# Tuning a helical minibinder against a DUF1499 domain

The most distinctive residue at this site is an isoleucine in a loop, flanked by a lysine and a leucine and available for a helix to lean on. It belongs to a DUF1499 domain-containing protein, the target here for a minibinder of 66 residues. Nobody measured binding: every structure and effect below came from a structure prediction model.

Target sequence: MLSNSKLGVQDGKLAACPSSPNCVSTQAEDASKKMEPLPFKQTREETKAKLKTILEEYGRVSIEEEREDYIHATFKTKILRFTDDVEFYLDESAKVVHFRSASRIGYSDLGKNRSRMEEIRELYNQ

Starting binder: SEEEEDLANATEDDVRYARLLLAAHRRIVESMRRQGFGDSDSEYRMAKRLVAAYERYLRRMLRARQ

A model of the two together, with the target as the first chain:
Amino acid sequence: MLSNSKLGVQDGKLAACPSSPNCVSTQAEDASKKMEPLPFKQTREETKAKLKTILEEYGRVSIEEEREDYIHATFKTKILRFTDDVEFYLDESAKVVHFRSASRIGYSDLGKNRSRMEEIRELYNQ
Amino acid sequence: SEEEEDLANATEDDVRYARLLLAAHRRIVESMRRQGFGDSDSEYRMAKRLVAAYERYLRRMLRARQ
């Protein structure tokens, strides 16, 4: 069953995570889903360029939408090639990148969405 | 196909992860059954279909490896 969450940014917020344990977000209230945002590089443009390079080189990733302050990418899982949605909101006022990583199908990802975002953080800090 | 490439390149870690996903989803199906869900419930049928999909994929992974 696909997630019913509407993707995108509304009033500075990405979609809430559903109750299933296959979503993480920098804006989640539930500590089990919460992650820390990424700080900007020198500018929002440089920050976005770094994220795009990471995504383009990651493998099994497609960038679906890009705006000045937003990226939506889809990731295909190795097992069954399910789609996970990864979104980045580049908040100029707070100088941080908020993100959300969520599976469309399934009930448990055994921490895959979280580990993916930690890998991206590691690449981002290089 | 991309799926065939994934199967051909599957590692021992990929197999272990698939086994863990299968086990997790089997536990979800069993939990729903104990709560009284049955084949008349669409959520229960979907959960069972996911288990079957993981089972079939795992068999394909094992066949693709030596």

That isoleucine is the target's Ile79. In the starting model, the binder's Tyr17, Ala18 and Leu21 from helix 2 surrounded it together with Tyr54, Tyr57 and Met61 from helix 3. A second target loop, running from Gly106 to Leu110, lay against helix 2, with its Tyr107 reaching helix 3 as well. At the edge, the binder's Glu2 and Asp6 paired with the target's Arg81, and its Asp14 with the target's Lys78.

All mutations were in the binder. Each mutant was compared with the parent, meaning the best design up to that point, and only an improvement was carried forward.

## The two target loops

Per the model, Tyr54Met probably impaired recognition of the target. The tyrosine, on helix 3, had rested on the target's Ile79 and Leu80. Methionine kept Leu80 and reached Phe82 but let go of Ile79, as did the binder's Ala18 and Leu21. New contacts elsewhere, including a salt bridge from Asp6 to the target's Arg60, did not make up the difference. A broad, rigid ring may organize the packing around Ile79 better than a thin, flexible chain.

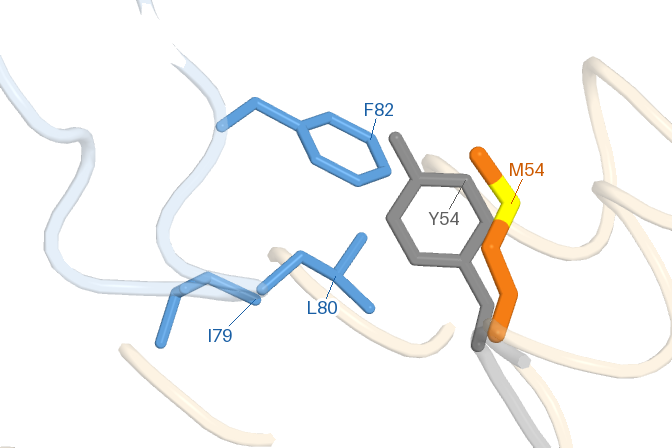
Tyr54Met beside the target's Ile79, Leu80 and Phe82, with the old side chain in gray, the new one in orange and target residues in blue. Dashes in these pictures mark polar contacts in a single prediction; only those that persist from model to model count as bonds in the text.

His25Ile/Leu50His was predicted to weaken binding severely. His25, on helix 2, had hydrogen bonded to the backbone of the target's Tyr107 and lain against Tyr107 and Ser108, while Leu50, on helix 3, had met the target's Phe82 and Tyr107. The model could not place this mutant reliably, so there were no new contacts to read. Isoleucine has no side-chain hydrogen bonding group, and histidine is a polar substitute for a leucine between aromatic rings. Either change could have been responsible.

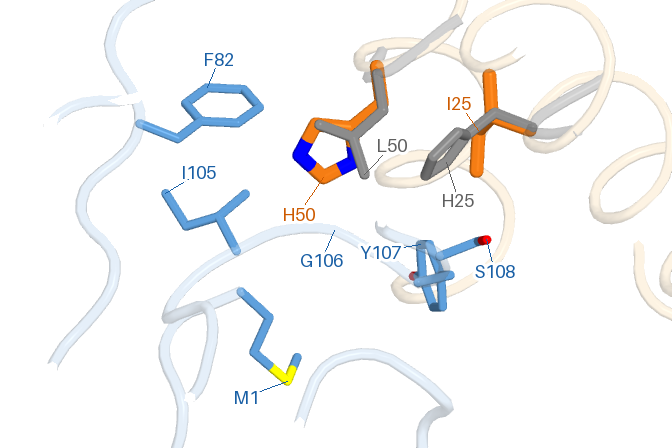
His25Ile/Leu50His laid onto the parent's pose, near the target's Phe82, Gly106, Tyr107 and Ser108.

Next came Asp6Glu/His25Ser, which was expected to bind far more weakly than the parent. Asp6, on helix 1, had formed a salt bridge with the target's Arg81, and His25 had held the Tyr107 loop. Again no trustworthy pose emerged. Glutamate keeps the charge but carries it farther out, and serine is probably too short to reproduce the histidine's backbone bond, though the pair left their separate effects unknown.

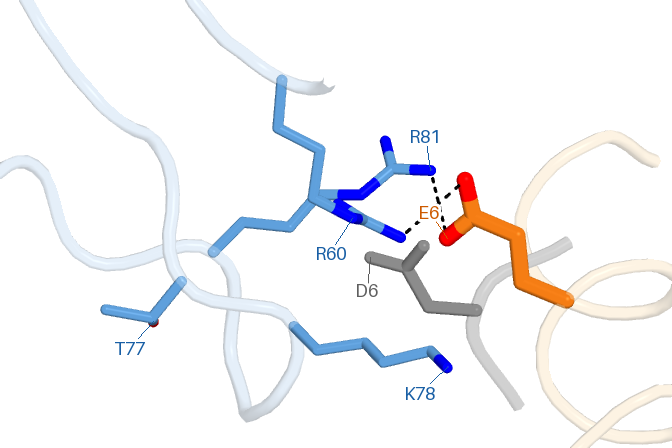
Asp6Glu near the target's Arg60, Thr77, Lys78 and Arg81.

## The rim around Tyr107 and the charged edge

Met46Glu gave a gain in predicted affinity. The methionine, on helix 3, had only grazed the target's Tyr107, and the glutamate made no lasting contact with the target, so the contacts did not explain the gain. A charged side chain may simply suit this peripheral position better than a greasy one. This mutant became the parent.

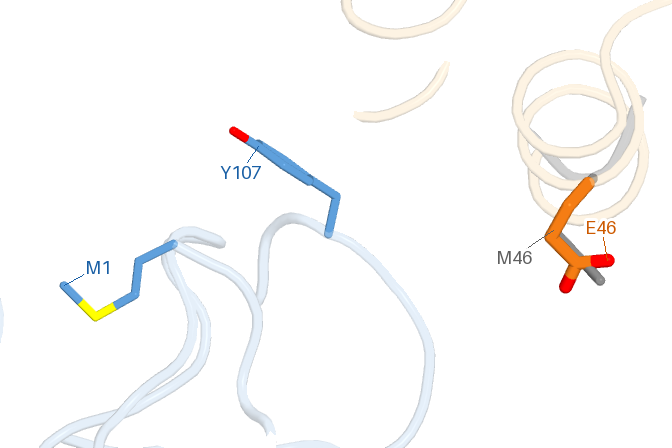
Met46Glu with the target's Met1 and Tyr107.

According to the model, Asp6Glu/Asp14Arg probably impaired recognition badly. In the parent, Asp6 had paired with the target's Arg81 and Asp14, on helix 2, with its Lys78. The mutant had no dependable pose. Putting arginine opposite lysine would turn an attraction into a repulsion, which makes Asp14Arg a reasonable suspect, but it was never tested alone.

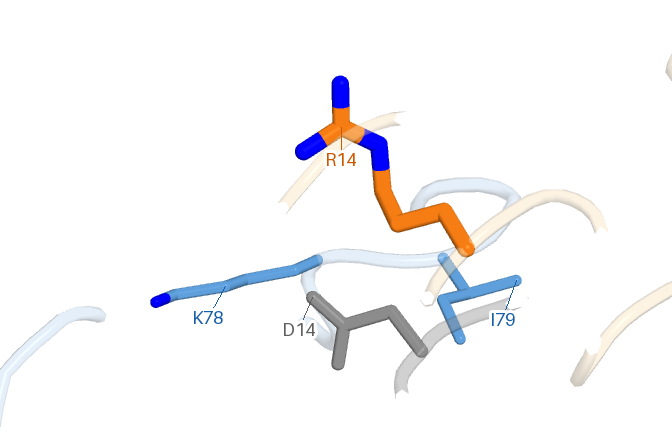
Asp14Arg next to the target's Lys78 and Ile79.

Ile28His/Asp41Asn strengthened predicted binding. Position 28, on helix 2, packed against the target's Tyr107 both before and after, while position 41 sat in a loop and had no steady partner in either form. An imidazole can offer a tyrosine a flat face with polar edges, which could explain the result, but removing the loop's negative charge may also have mattered. Both mutations joined Met46Glu in the parent.

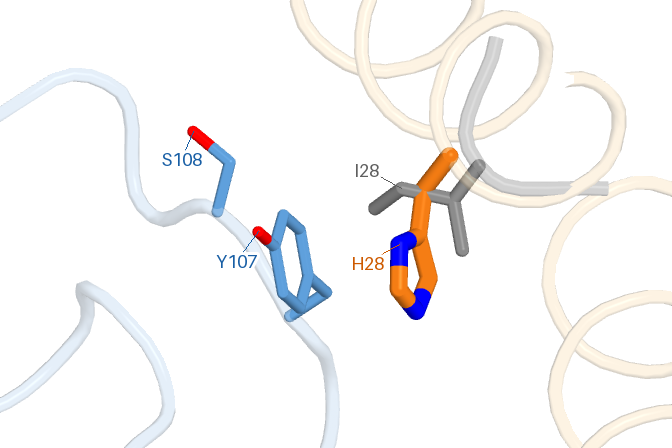
Ile28His beside the target's Tyr107 and Ser108.

His28Glu was then evaluated, and it was computed to bind more weakly than the parent. The glutamate still lay against the target's Tyr107, but nearby His25 lost its packing on the target's Ser108. Since isoleucine and histidine had both been accommodated here, a flexible, charged side chain was probably a poorer cover for the tyrosine ring. His28 stayed.

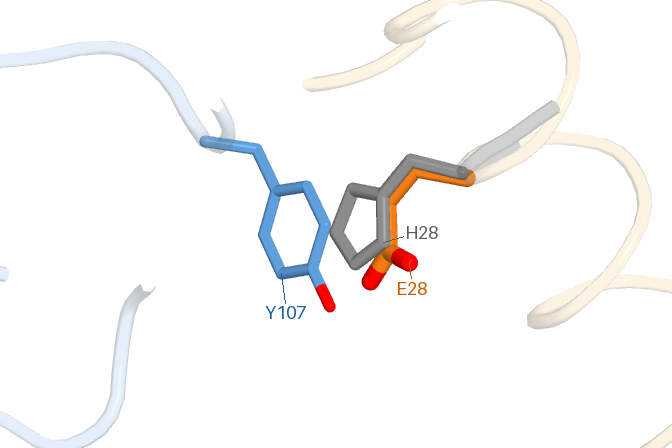
His28Glu against the target's Tyr107.

Leu7Ile left predicted affinity about level with the parent. Neither residue at this helix 1 position made steady contact with the target, so exchanging one hydrophobic isomer for the other had little to act on. Leu7 was retained.

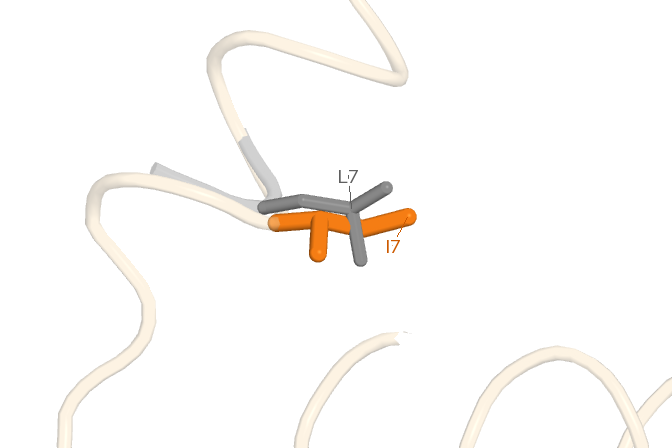
Leu7Ile, with no target residue close enough to be drawn.

## Helix 2 and its surroundings

In the model, Leu21Val probably caused a large loss of recognition. The leucine had bridged both target loops from the middle of helix 2, touching Ile79 on one and Asp109 and Leu110 on the other. Valine reached only Leu110. The binder's Ala18 also came off Ile79 and Asp6 lost its salt bridge to the target's Arg60, although Tyr54 picked up the target's Phe82. Valine is hydrophobic too, so the likely problem was its shorter reach, perhaps compounded by its poorer fit in a helix.

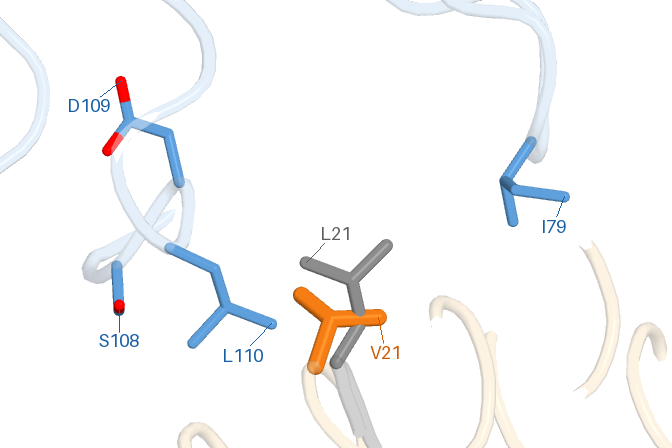
Leu21Val among the target's Ile79, Ser108, Asp109 and Leu110.

His25Ile/Tyr54Ile sharply weakened predicted binding. It removed the histidine's bond to the backbone of the target's Tyr107 along with the ring that had covered the target's Ile79 and Leu80, and the model found no convincing placement for it. Every mutant lacking His25 had lost its pose, which suggests that this residue is an anchor. Each carried a second interface mutation, however, so the case remained circumstantial.

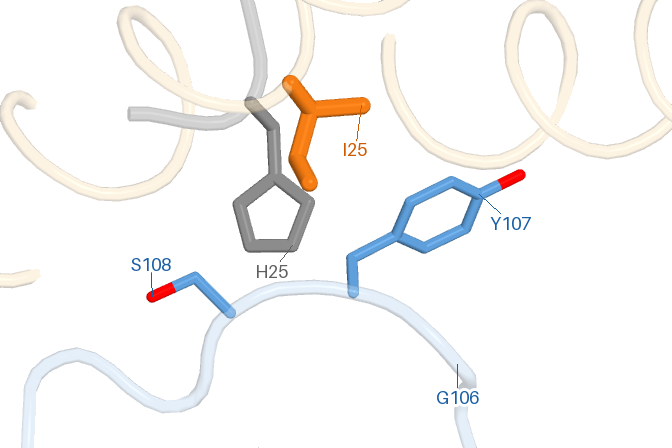
His25Ile near the target's Gly106, Tyr107 and Ser108.

With Thr11Asp, the binder was expected to bind about as strongly as the parent. This position lay in the loop leading into helix 2, and neither threonine nor aspartate engaged the target consistently. An extra negative charge with no partner apparently added nothing, and the parent was kept.

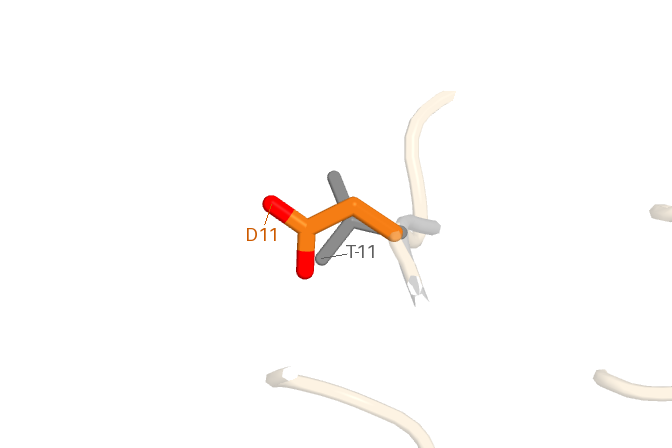
Thr11Asp, shown without target residues because none lies near enough.

Tyr17Glu/Ala23Glu also came out at roughly the parent's predicted affinity. Tyr17, on helix 2, had packed against the target's Ile79, Leu110 and Lys112 and hydrogen bonded to the backbone of Asp109. Glutamate kept only the Ile79 contact, while position 23 stayed clear of the target throughout. The binder's Leu20 settled onto Leu110, which may have compensated, as might Glu23 in some indirect way. A residue with many contacts is evidently not always indispensable in the model. Neither mutation was carried forward.

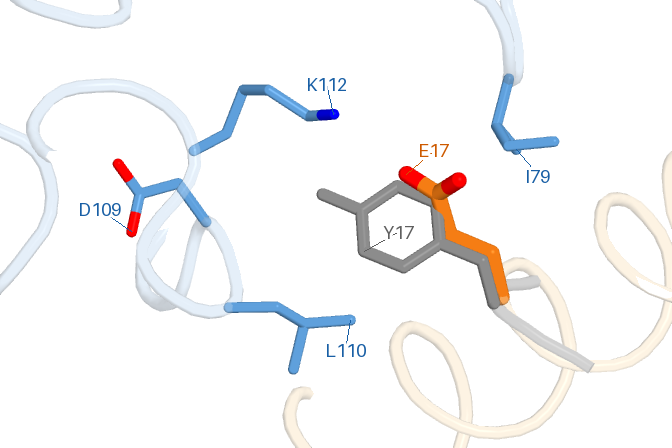
Tyr17Glu with the target's Ile79, Asp109, Leu110 and Lys112.

Per the model, Leu20Gly/Ser42Ala probably enhanced recognition of the target. Position 20, on helix 2, only brushed the target's Leu110 as either leucine or glycine, and position 42, on helix 3, had no steady contact before or after. The contacts offered no explanation. Alanine generally favors a helix and glycine does not, but losing the leucine could have eased crowding, and neither change was tested alone. Both entered the parent.

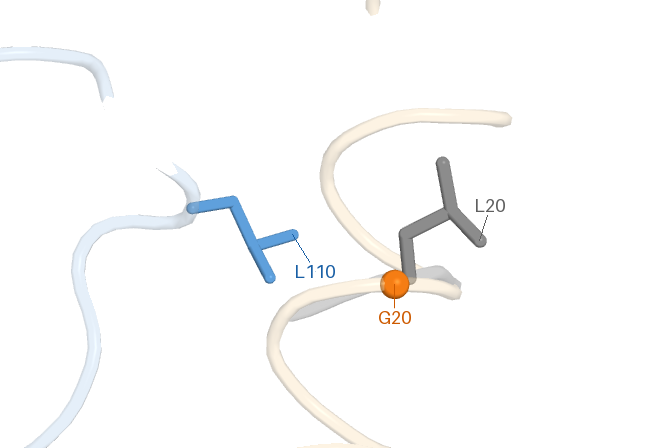
Leu20Gly beside the target's Leu110.

## The hydrophobic patch and its polar border

Gly20Met/Tyr57Val was predicted to weaken binding greatly. Met20 made no more of the target's Leu110 than glycine had. Tyr57, on helix 3, had covered the target's Ile79 and Leu80 and hydrogen bonded to the backbone of Lys78, whereas valine kept only Leu80. Contacts shifted elsewhere too, with Glu2 losing its salt bridge to the target's Arg81. The contact changes point toward the missing tyrosine, which combined a large nonpolar surface with a hydroxyl, though a cost from Met20 could not be excluded.

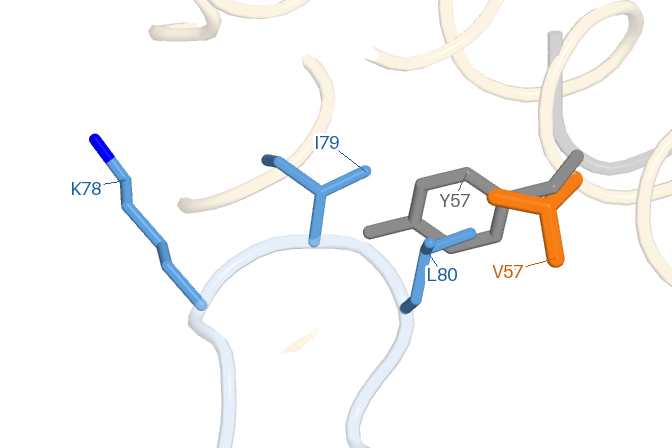
Tyr57Val near the target's Lys78, Ile79 and Leu80.

The Leu50Glu mutant was computed to bind much more weakly than the parent. Leucine had packed on the target's Phe82, and glutamate instead hydrogen bonded to the backbone of the target's Gly106. His25 gained a backbone bond to the target's Ser108, but Ala18, Leu21 and Tyr54 all lost touch with its Ile79. The new polar bonds seem to have been poor payment for disturbed hydrophobic packing and a charge in a greasy spot.

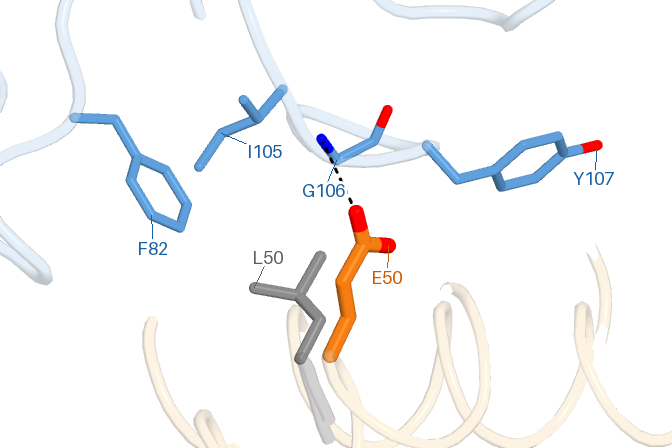
Leu50Glu among the target's Phe82, Ile105, Gly106 and Tyr107.

Asp6Glu on its own produced a loss in predicted affinity. In this parent, the aspartate formed salt bridges with both Arg60 and Arg81 of the target. Glutamate held only Arg81, while the binder's Glu2 lost that arginine and Ala18 lost the target's Ile79. The extra methylene probably misplaced the carboxylate for sharing between the arginines. This loss was milder than those of the double mutants containing Asp6Glu, hinting that His25Ser and Asp14Arg had added damage of their own, although the parents differed.

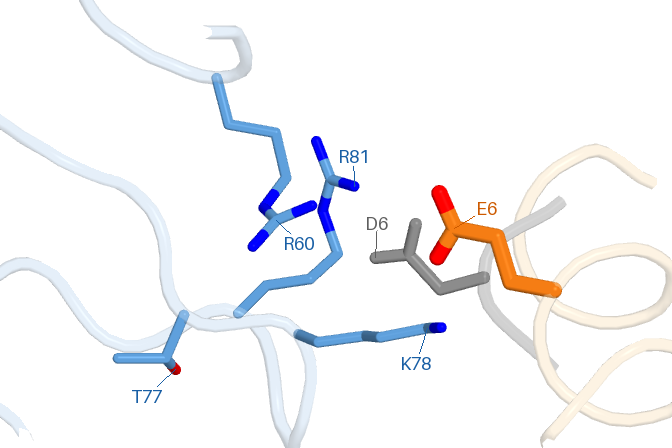
Asp6Glu with the target's Arg60, Thr77, Lys78 and Arg81.

By the model's estimate, Leu21Gly/Ala24Glu probably impaired recognition severely. Glycine gave up the leucine's hold on the target's Ile79 and Asp109 and scarcely reached Leu110. One turn along helix 2, Glu24 packed on the target's Ser108 and Leu110, which alanine had only skimmed, and hydrogen bonded to Ser108. Meanwhile Ala18, Tyr54 and Met61 all came off Ile79. The result agreed with Leu21Val in suggesting that position 21 needs bulk, though the effect of Glu24 alone stayed unknown.

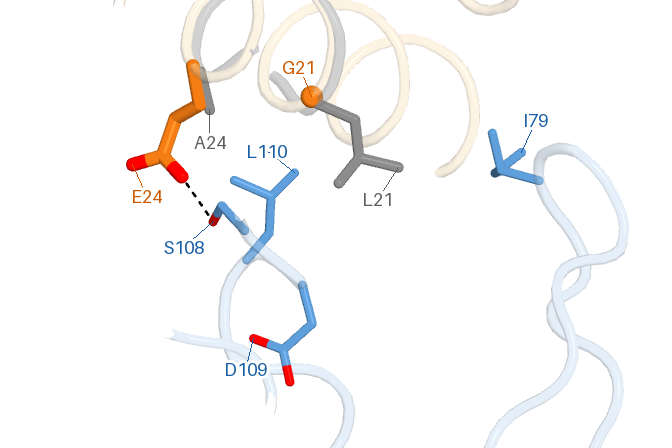
Leu21Gly/Ala24Glu facing the target's Ile79, Ser108, Asp109 and Leu110.

## The whole interface

The best design was the parent carrying Leu20Gly/Ile28His/Asp41Asn/Ser42Ala/Met46Glu. Its predicted binding was far better than that of the starting design, and its modelled interface was confident.

Final binder: SEEEEDLANATEDDVRYARGLLAAHRRHVESMRRQGFGDSNAEYREAKRLVAAYERYLRRMLRARQ

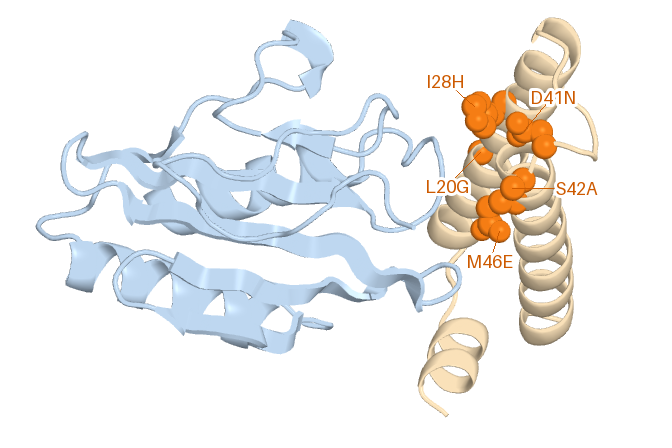
The final complex, with the target in pale blue, the binder in pale orange and the side chains that differ from the start as orange spheres.

The predictions favor a binder that keeps the target's Ile79, Leu80 and Phe82 well covered. That means a full-sized hydrophobic residue at binder position 21 to span the two loops, a leucine at 50, and tyrosines at 54 and probably 57, with Ala18 and Met61 completing the packing. Against the target's Tyr107 loop, they favor histidine at 28 over glutamate and, on less direct evidence, histidine at 25 for its backbone hydrogen bond. The target's basic edge appears to want acids: the short aspartate at 6 between Arg60 and Arg81, supported by Glu2, and probably Asp14 opposite Lys78.

The gains all came from the rim or from positions away from the target, and positions 7, 11, 17 and 23 tolerated the changes tried. The predictions argue against shrinking the residues around the target's Ile79, placing a charge against its Phe82 or Tyr107, lengthening Asp6, or trading hydrophobic packing for a new hydrogen bond.